User: The target is a head-to-tail stopper protein, or possibly one domain of it, and the binder is an 86-residue minibinder.

Target: MPDIYDRAKATVARNLAPRSRGGKGLELILRRTTEGEYDPETSGSTGGATIDYEGSGFRESYALKDIDGTLIKHGDFKIMISPVLLNGDDMPRPTTQDIVLFDGETYTINSVDPMDYAGLAVGFYVQARK

Starting binder: PSKRDADNFTIEILSATLHYVHDANAPGASEATKERAASILIDKMRAITEKYGFSKHYDELVRAFNENRDDALHAVMDAVERIVNQ

Predicted starting complex, target first:
């Protein structure tokens, strides 16, 4: 019998799936750039990569009462990111070094709030900034 | 309520219920902590149903939660689906 984590994750994934799959979300890309190793021959880095993780999510505005002008600024958005990729694999935990491509816009991530269940994520909220 | 309202309602209830599940299932959560988390969710359900024009369904949503606290996310979101598809 699936435990409460498996059921929670499945419920989140179903609701945040793209509309074409019956969910409420839109497709998004979590873009991760890894730094390469330092190369003393060139004084630069080599071996870095950009990886696109194709997933889905839902963007919502912050309530005006939550905007404090320091941690949460006017124009920031919350994006609720599905715990699964479009291919069914787990969405990697976003970091503030990652970029989100959503609805034709590019966002930086100011903070990540994983929706954790005993250390296992069932989704992610990110504070997105254009 | 519009389709947009129904979608926003669905996602906001999902988020509020996930916060309850997270808090109520935290390691070492006392019964007082679990009841406080439940009270917060019930208050949010009232606010969210009012916000999106689903006020007449508030009691149904709270009942689904209270009768199924050990499987709250699944039960609440099944109720939401019934509500928005009426």
């Amino acid at each position: 019998m699936p435990d409460i984590y498996d059921r929670a994750k499945a419920t989140v994934a179903r609701n945040l799936a793209p509309r074409s799959r019956g969910g409420k979300g839109l497709e998004l890309i979590l873009r991760r750039t890894t730094e390469g190793e330092y190369d003393p021959e060139t004084s630069g880095s080599t071996g870095g990569a950009t990886i696109d993780y194709e997933g889905s999510g839902f963007r919502e505005s912050y309530a005006l009462k939550d905007i404090d002008g320091t941690l949460i600024k006017h124009g920031d958005f919350k994006i609720m990111i599905s715990p699964v990729l479009l291919n069914g694999d787990d969405m990697p935990r976003p970091t503030t070094q990652d970029i989100v491509l959503f609805d034709g816009e590019t966002y930086t991530i100011n903070s990540v709030d994983p929706m954790d269940y005993a250390g296992l994520a069932v989704g992610f909220y990110v504070q997105a900034r254009k | 309520p519009s389709k947009r309202d129904a979608d926003n309602f669905t996602i906001e209830i999902l988020s509020a219920t996930l916060h309850y599940v997270h808090d109520a299932n935290a390691p070492g959560a006392s019964e007082a902590t679990k009841e406080r988390a439940a009270s917060i969710l019930i208050d949010k359900m009232r606010a969210i149903t009012e916000k999106y024009g689903f006020s007449k369904h508030y009691d149904e949503l709270v009942r689904a939660f209270n009768e199924n606290r050990d499987d709250a996310l699944h039960a609440v979101m099944d109720a939401v689906e019934r509500i928005v598809n009426q």

Where do they meet?

Advisor: Binder helix 1 lies across the target's strand residues F58, M80, M115, Y117 and Y125 and reaches its loop residue K24. Binder helix 4 meets the target's helical R7, A8, T11 and R14. All structures and outcomes here are computed predictions, unchecked by experiment.

User: How would S15G change the binder's interaction with the target?

Advisor: It is predicted to strengthen it. Glycine in helix 1 gives up serine's hydrogen bond to target Y125, but contacts appear elsewhere with target L16, M115 and Y117. Removing the side chain may let the helix settle closer. This mutant becomes the running best.

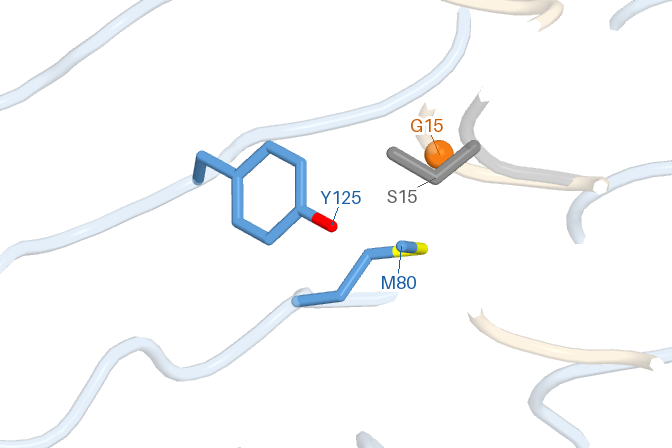
S15G near target M80 and Y125, with the old side chain gray, the new orange and target residues blue. Here and below, any dashes link polar atoms that lie close in one sampled model; a bond that most other predictions lack is treated as absent in the text.

User: Does I11V+G15A+H19M+E81D hurt binding?

Advisor: Yes, predicted binding falls below the running best. Binder A15 touches target Y125, but the shorter V11 loses target K24, M19 loses target M115 and Y125, and D81 drops the salt bridge to target R14. Reduced reach may matter, though no mutation is isolated.

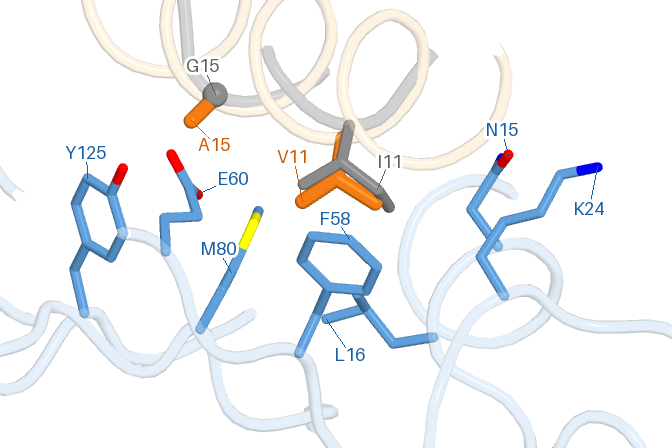
I11V+G15A with target K24, F58, M80 and Y125.

User: Is N8H+H22G+H74F likely to be harmful?

Advisor: No, likely beneficial, and all three mutations join the running best. Binder H8 rests against target F58 and hydrogen-bonds to target E60, while F74 in helix 4 covers target I4, R7 and A8. These gains may outweigh the hydrogen bond to target D116's backbone that H22G removes.

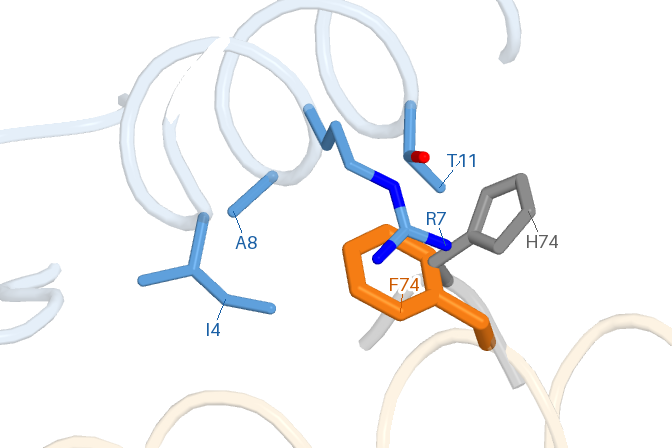
H74F with target I4, R7, A8 and T11.

User: I wonder whether D7L makes this a weaker binder.

Advisor: Yes, it is predicted to be weaker, so D7 stays in helix 1. Leucine still touches target K24 and F58 but cannot form aspartate's salt bridge with that lysine, suggesting the charge is useful here.

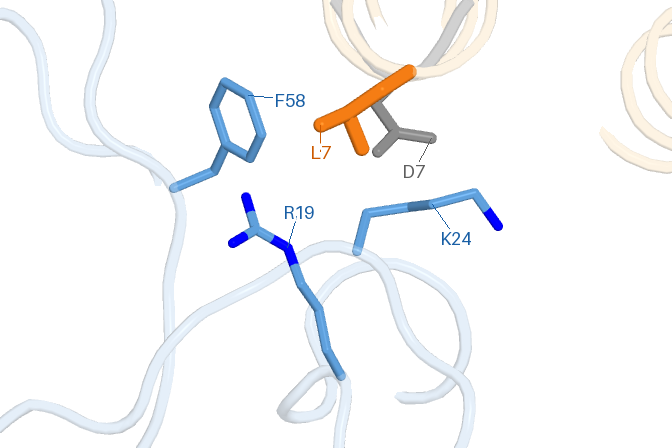
D7L with target R19, K24 and F58.

User: Does binding get worse or better with L73F?

Advisor: Most likely neither, so the running best stands. The ring in helix 4 keeps leucine's contacts with target A8 and T11 and adds target Y117. Perhaps offsetting that, binder L18 loses target V12, and binder D71 loses its salt bridge to target R7.

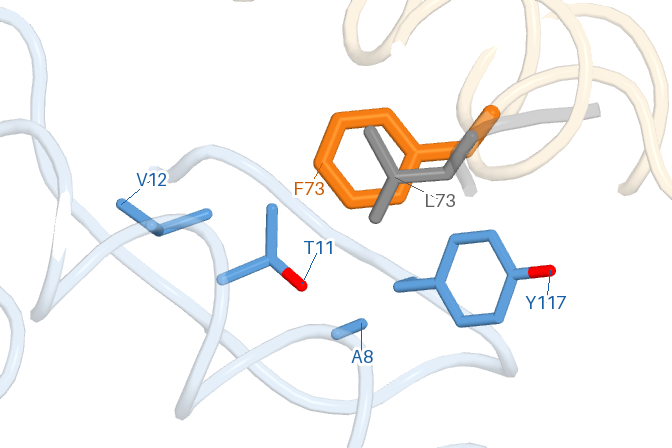
L73F with target A8, T11, V12 and Y117.

User: How would H8F+V21M+G22K change the interaction?

Advisor: It likely wouldn't, and the mutant is not kept. Along helix 1, F8 retains target F58 but loses the hydrogen bond to target E60, M21 trades target Y117 for I4 and Y5, and K22 hydrogen-bonds to target P114's backbone. Gains and losses seem to cancel.

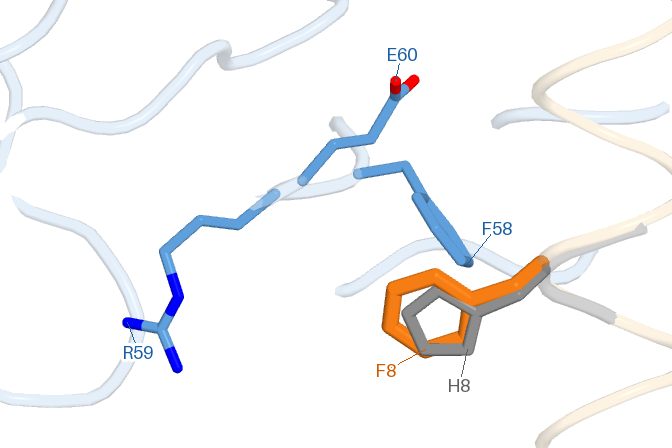
H8F with target F58, R59 and E60.

User: Does H8K+G15M+L18W hurt binding?

Advisor: Yes, predicted binding is far worse. Binder K8 loses target F58 and E60, M15 presses against target M80 and Y125, and W18 exchanges leucine's nonpolar contacts for a hydrogen bond to target M115's backbone. Binder L14 also loses target V12 and N15, so the added bulk may displace helix 1.

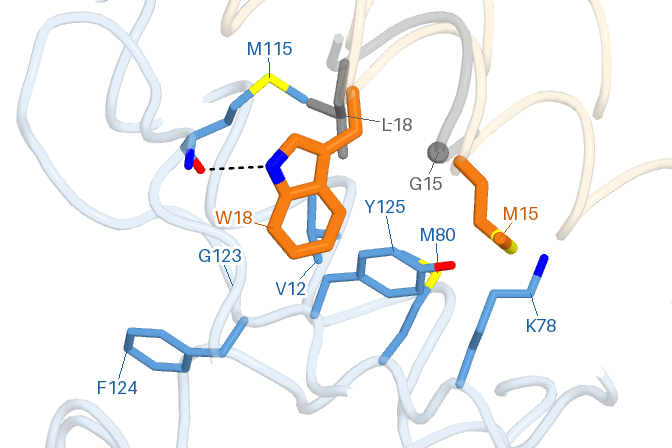
L18W+G15M with target V12, M80, M115 and Y125.

User: Is I11A+Y52L+M77R likely to be harmful?

Advisor: Yes, likely very harmful. The mutant cannot be placed reliably, so its contacts are unknown. In the running best, I11 nestles among target K24, F58 and M80, whereas binder Y52 and M77 only graze the target. Shrinking the isoleucine is a plausible cause, though the others may contribute.

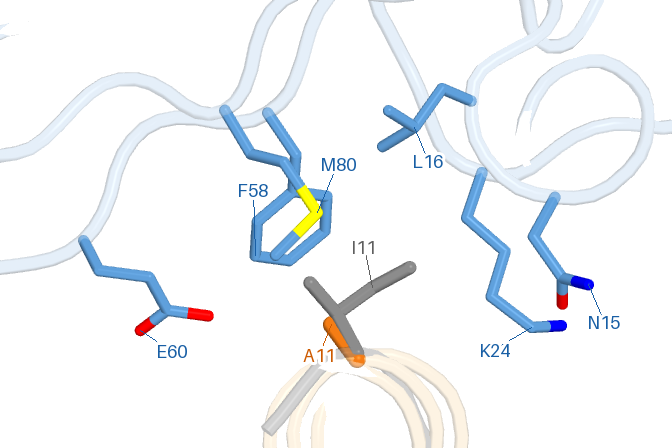
I11A laid onto the earlier design's pose, with target K24, F58 and M80.

User: Would E12Q+H19K+K56E+L73F make this a weaker binder?

Advisor: No, it is predicted to be stronger, and becomes the running best. Binder Q12 meets target E60 without glutamate's like charge, F73 adds target Y117, and binder K19 and E56 make no lasting contact. Since L73F alone is neutral, relief of repulsion may explain the gain, which comes despite lost salt bridges to target K24 and R7.

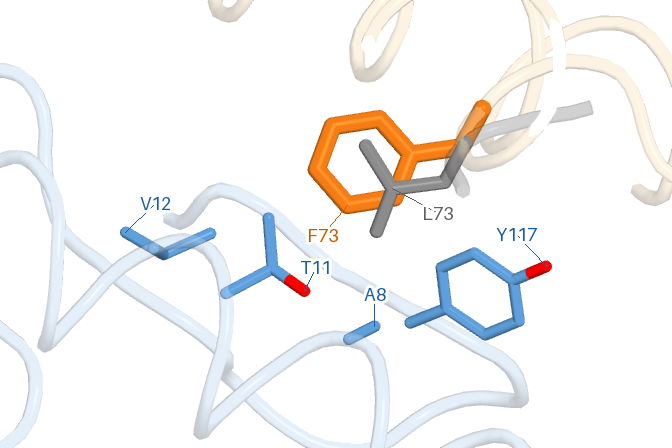
L73F with target A8, T11, V12 and Y117.

User: Does binding get worse or better with H8F+I11F+F73D+F74L?

Advisor: Much worse, most likely, and the binder shifts. Its F8 adds target E60, and F11 gains target N15 and L16 but loses M80. Binder D73 swaps the ring's contacts for a salt bridge to target R7, and L74 keeps only that arginine. Helix 4 probably loses too much nonpolar contact.

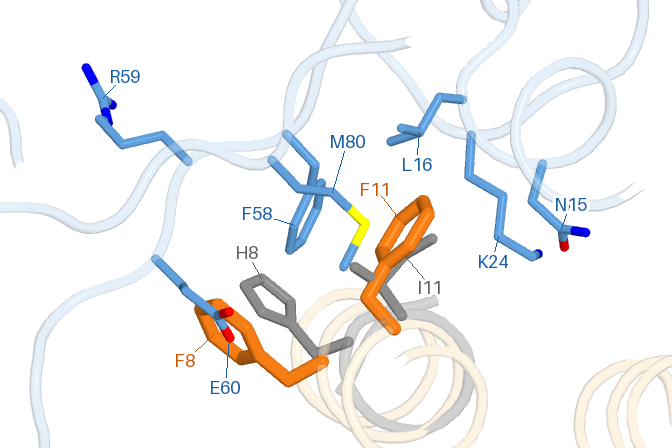
I11F+H8F with target N15, L16, K24, F58 and E60.

User: How would D7E+T10F+Q12E+F73L change the interaction?

Advisor: It is expected to weaken it greatly. Binder E7 pairs with target R19 and F10 reaches target N15, but E12 restores a like charge beside target E60, and L73 loses target T11 and Y117. Binder L14 also loses its contacts. Repulsion and looser packing may both contribute.

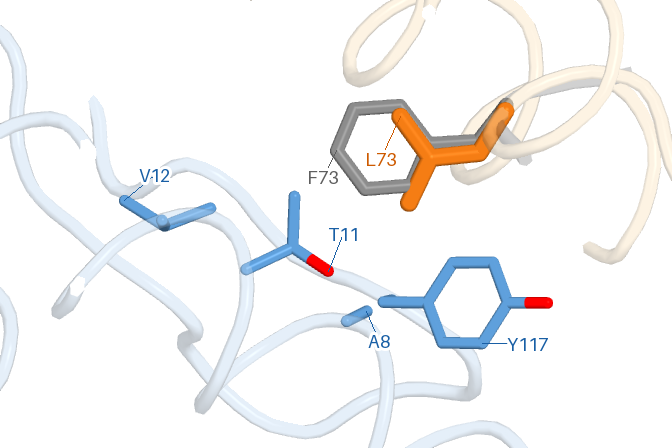
F73L with target A8, T11, V12 and Y117.

User: Does F73I hurt binding?

Advisor: Yes, predicted binding drops. Isoleucine keeps target T11 but loses A8 and Y117, and neighboring binder F74 loses target I4 and A8. A shorter, beta-branched side chain seems unable to span this patch as the ring does.

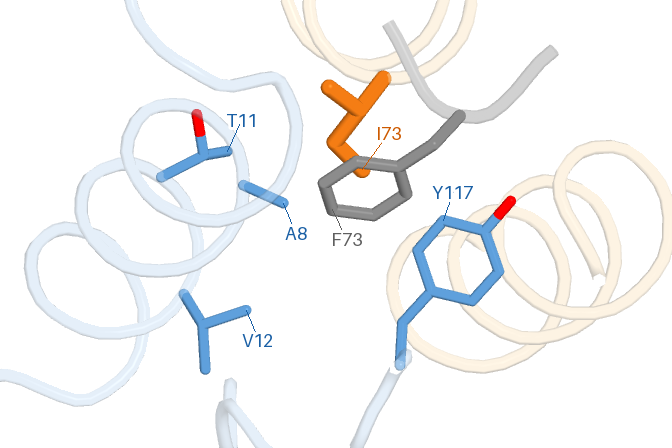
F73I with target A8, T11, V12 and Y117.

User: Is H8N+L18A+V21L+A75Q likely to be harmful?

Advisor: Yes, likely harmful. Binder L18 spans target M115, Y117 and V122, whereas alanine reaches only the methionine, possibly leaving a hydrophobic gap. Binder N8 keeps target F58, L21 adds target I4, and binder Q75 stays off the interface.

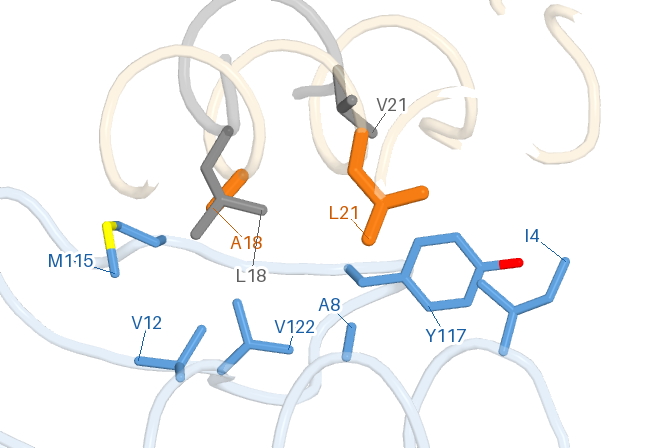
L18A+V21L with target I4, M115, Y117 and V122.

User: I wonder whether H8D+T10K+F74R makes this a weaker binder.

Advisor: Yes, far weaker in the prediction, with an altered pose. Binder D8 only brushes target F58, K10 loses target K24, and R74 loses all the ring's contacts. The new positive charges may be repelled by target K24 and R7.

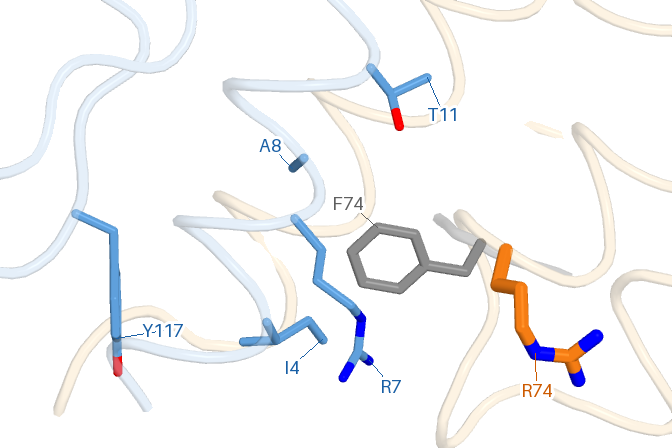
F74R with target I4, R7 and A8.

User: Does binding get worse or better with F74D?

Advisor: Most likely neither, so the running best keeps F74. Aspartate gives up the ring's packing against target I4, R7 and A8, but both it and binder D71 form salt bridges to that arginine. Charge pairing apparently compensates, perhaps helped by new helix 4 contacts with target T11 and V12.

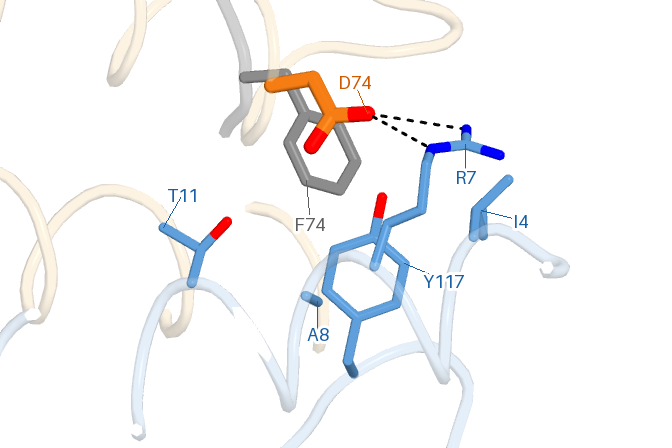
F74D with target I4, R7 and A8.

User: How would L18A+F74E+E81W change the interaction?

Advisor: It is predicted to weaken it sharply. Binder E74 pairs with target R7, but A18 scarcely reaches target M115 and Y117, and W81 loses the salt bridge to target R14. Since aspartate is tolerated at binder position 74, the other mutations are likelier causes.

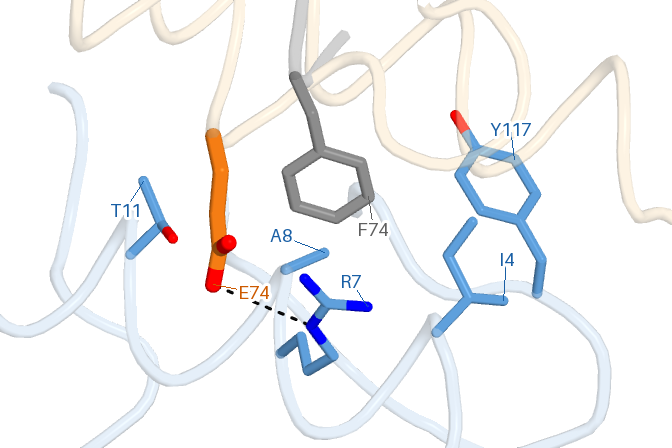
F74E with target I4, R7 and A8.

User: Does N25T+Y52H+F54Y+A64I hurt binding?

Advisor: No, predicted binding is essentially unchanged, and the running best stands. These positions in binder helices 1 to 3 make no persistent target contact before or after, which probably explains it.

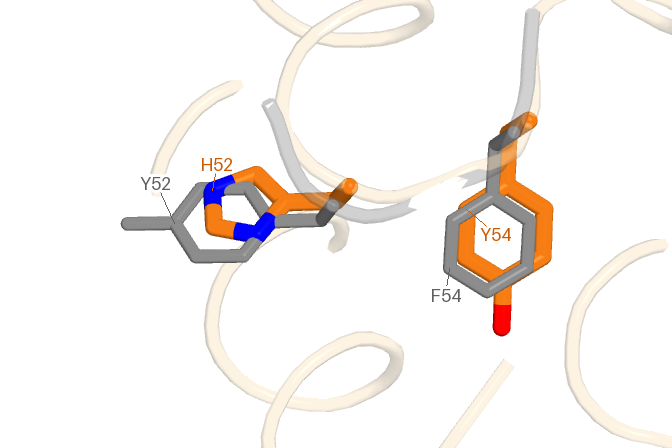
Y52H+F54Y, with no target residue close enough to draw.

User: Is H8D+Q12E+G22L+F74R likely to be harmful?

Advisor: Yes, likely very harmful, and the pose moves. Binder L22 gains target M115 and D8 keeps target F58, but E12 sits against target E60, and R74 loses target I4, R7 and A8. Like charges may be unsettling both contacting helices.

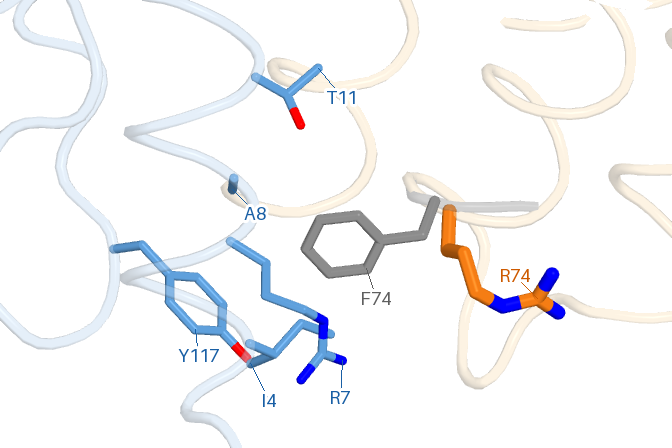
F74R with target I4, R7 and A8.

User: Would G15P+F73Y+F74I make this a weaker binder?

Advisor: Yes, it is predicted to be far weaker. Binder P15 contacts target M80 and Y125, which glycine only skims, but proline may distort helix 1. In helix 4, Y73 loses target Y117 and I74 loses target I4 and A8, so the blame may be shared.

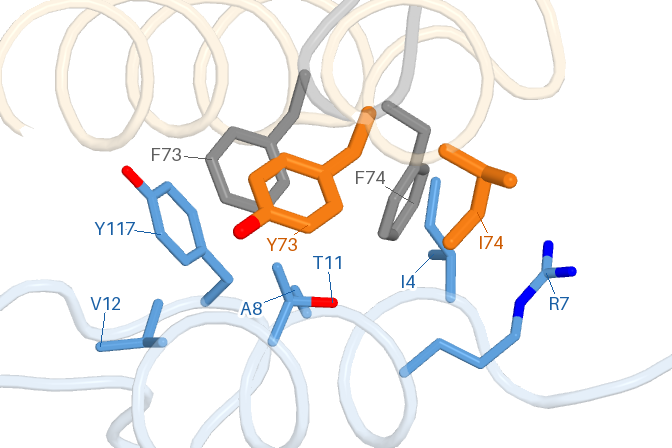
F73Y+F74I with target I4, R7, A8, T11 and Y117.

User: Which design is best overall?

Advisor: The one carrying N8H+E12Q+S15G+H19K+H22G+K56E+L73F+H74F. It is predicted to bind far better than the start, with a confidently modelled interface.

Final binder: PSKRDADHFTIQILGATLKYVGDANAPGASEATKERAASILIDKMRAITEKYGFSEHYDELVRAFNENRDDAFFAVMDAVERIVNQ

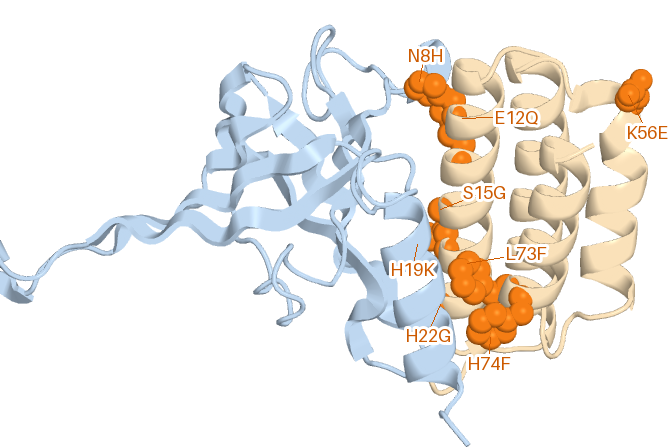
The final complex, with the target pale blue, the binder pale orange and side chains that differ from the start as orange spheres.

User: What does this target want from a binder?

Advisor: The predictions favor a hydrophobic face on helix 1: I11 against target F58 and M80, L14 against target V12 and M80, and L18 and V21 around target Y117. They favor glycine at binder position 15 and, on evidence from combined mutations, histidine at 8 and neutral glutamine at 12, near target F58 and E60.

On helix 4, F73 bridges target A8, T11 and Y117, although leucine does as well in an earlier background. Binder position 74 accepts either phenylalanine for packing or aspartate to pair with target R7. At the edges, acidic binder D7 and E81 suit target K24 and R14.

The predictions disfavor D7L and F73I individually. Judging from combined mutations, they also disfavor shrinking binder I11 or L18, bulk or proline at 15, a negative charge at 12, and arginine at 74.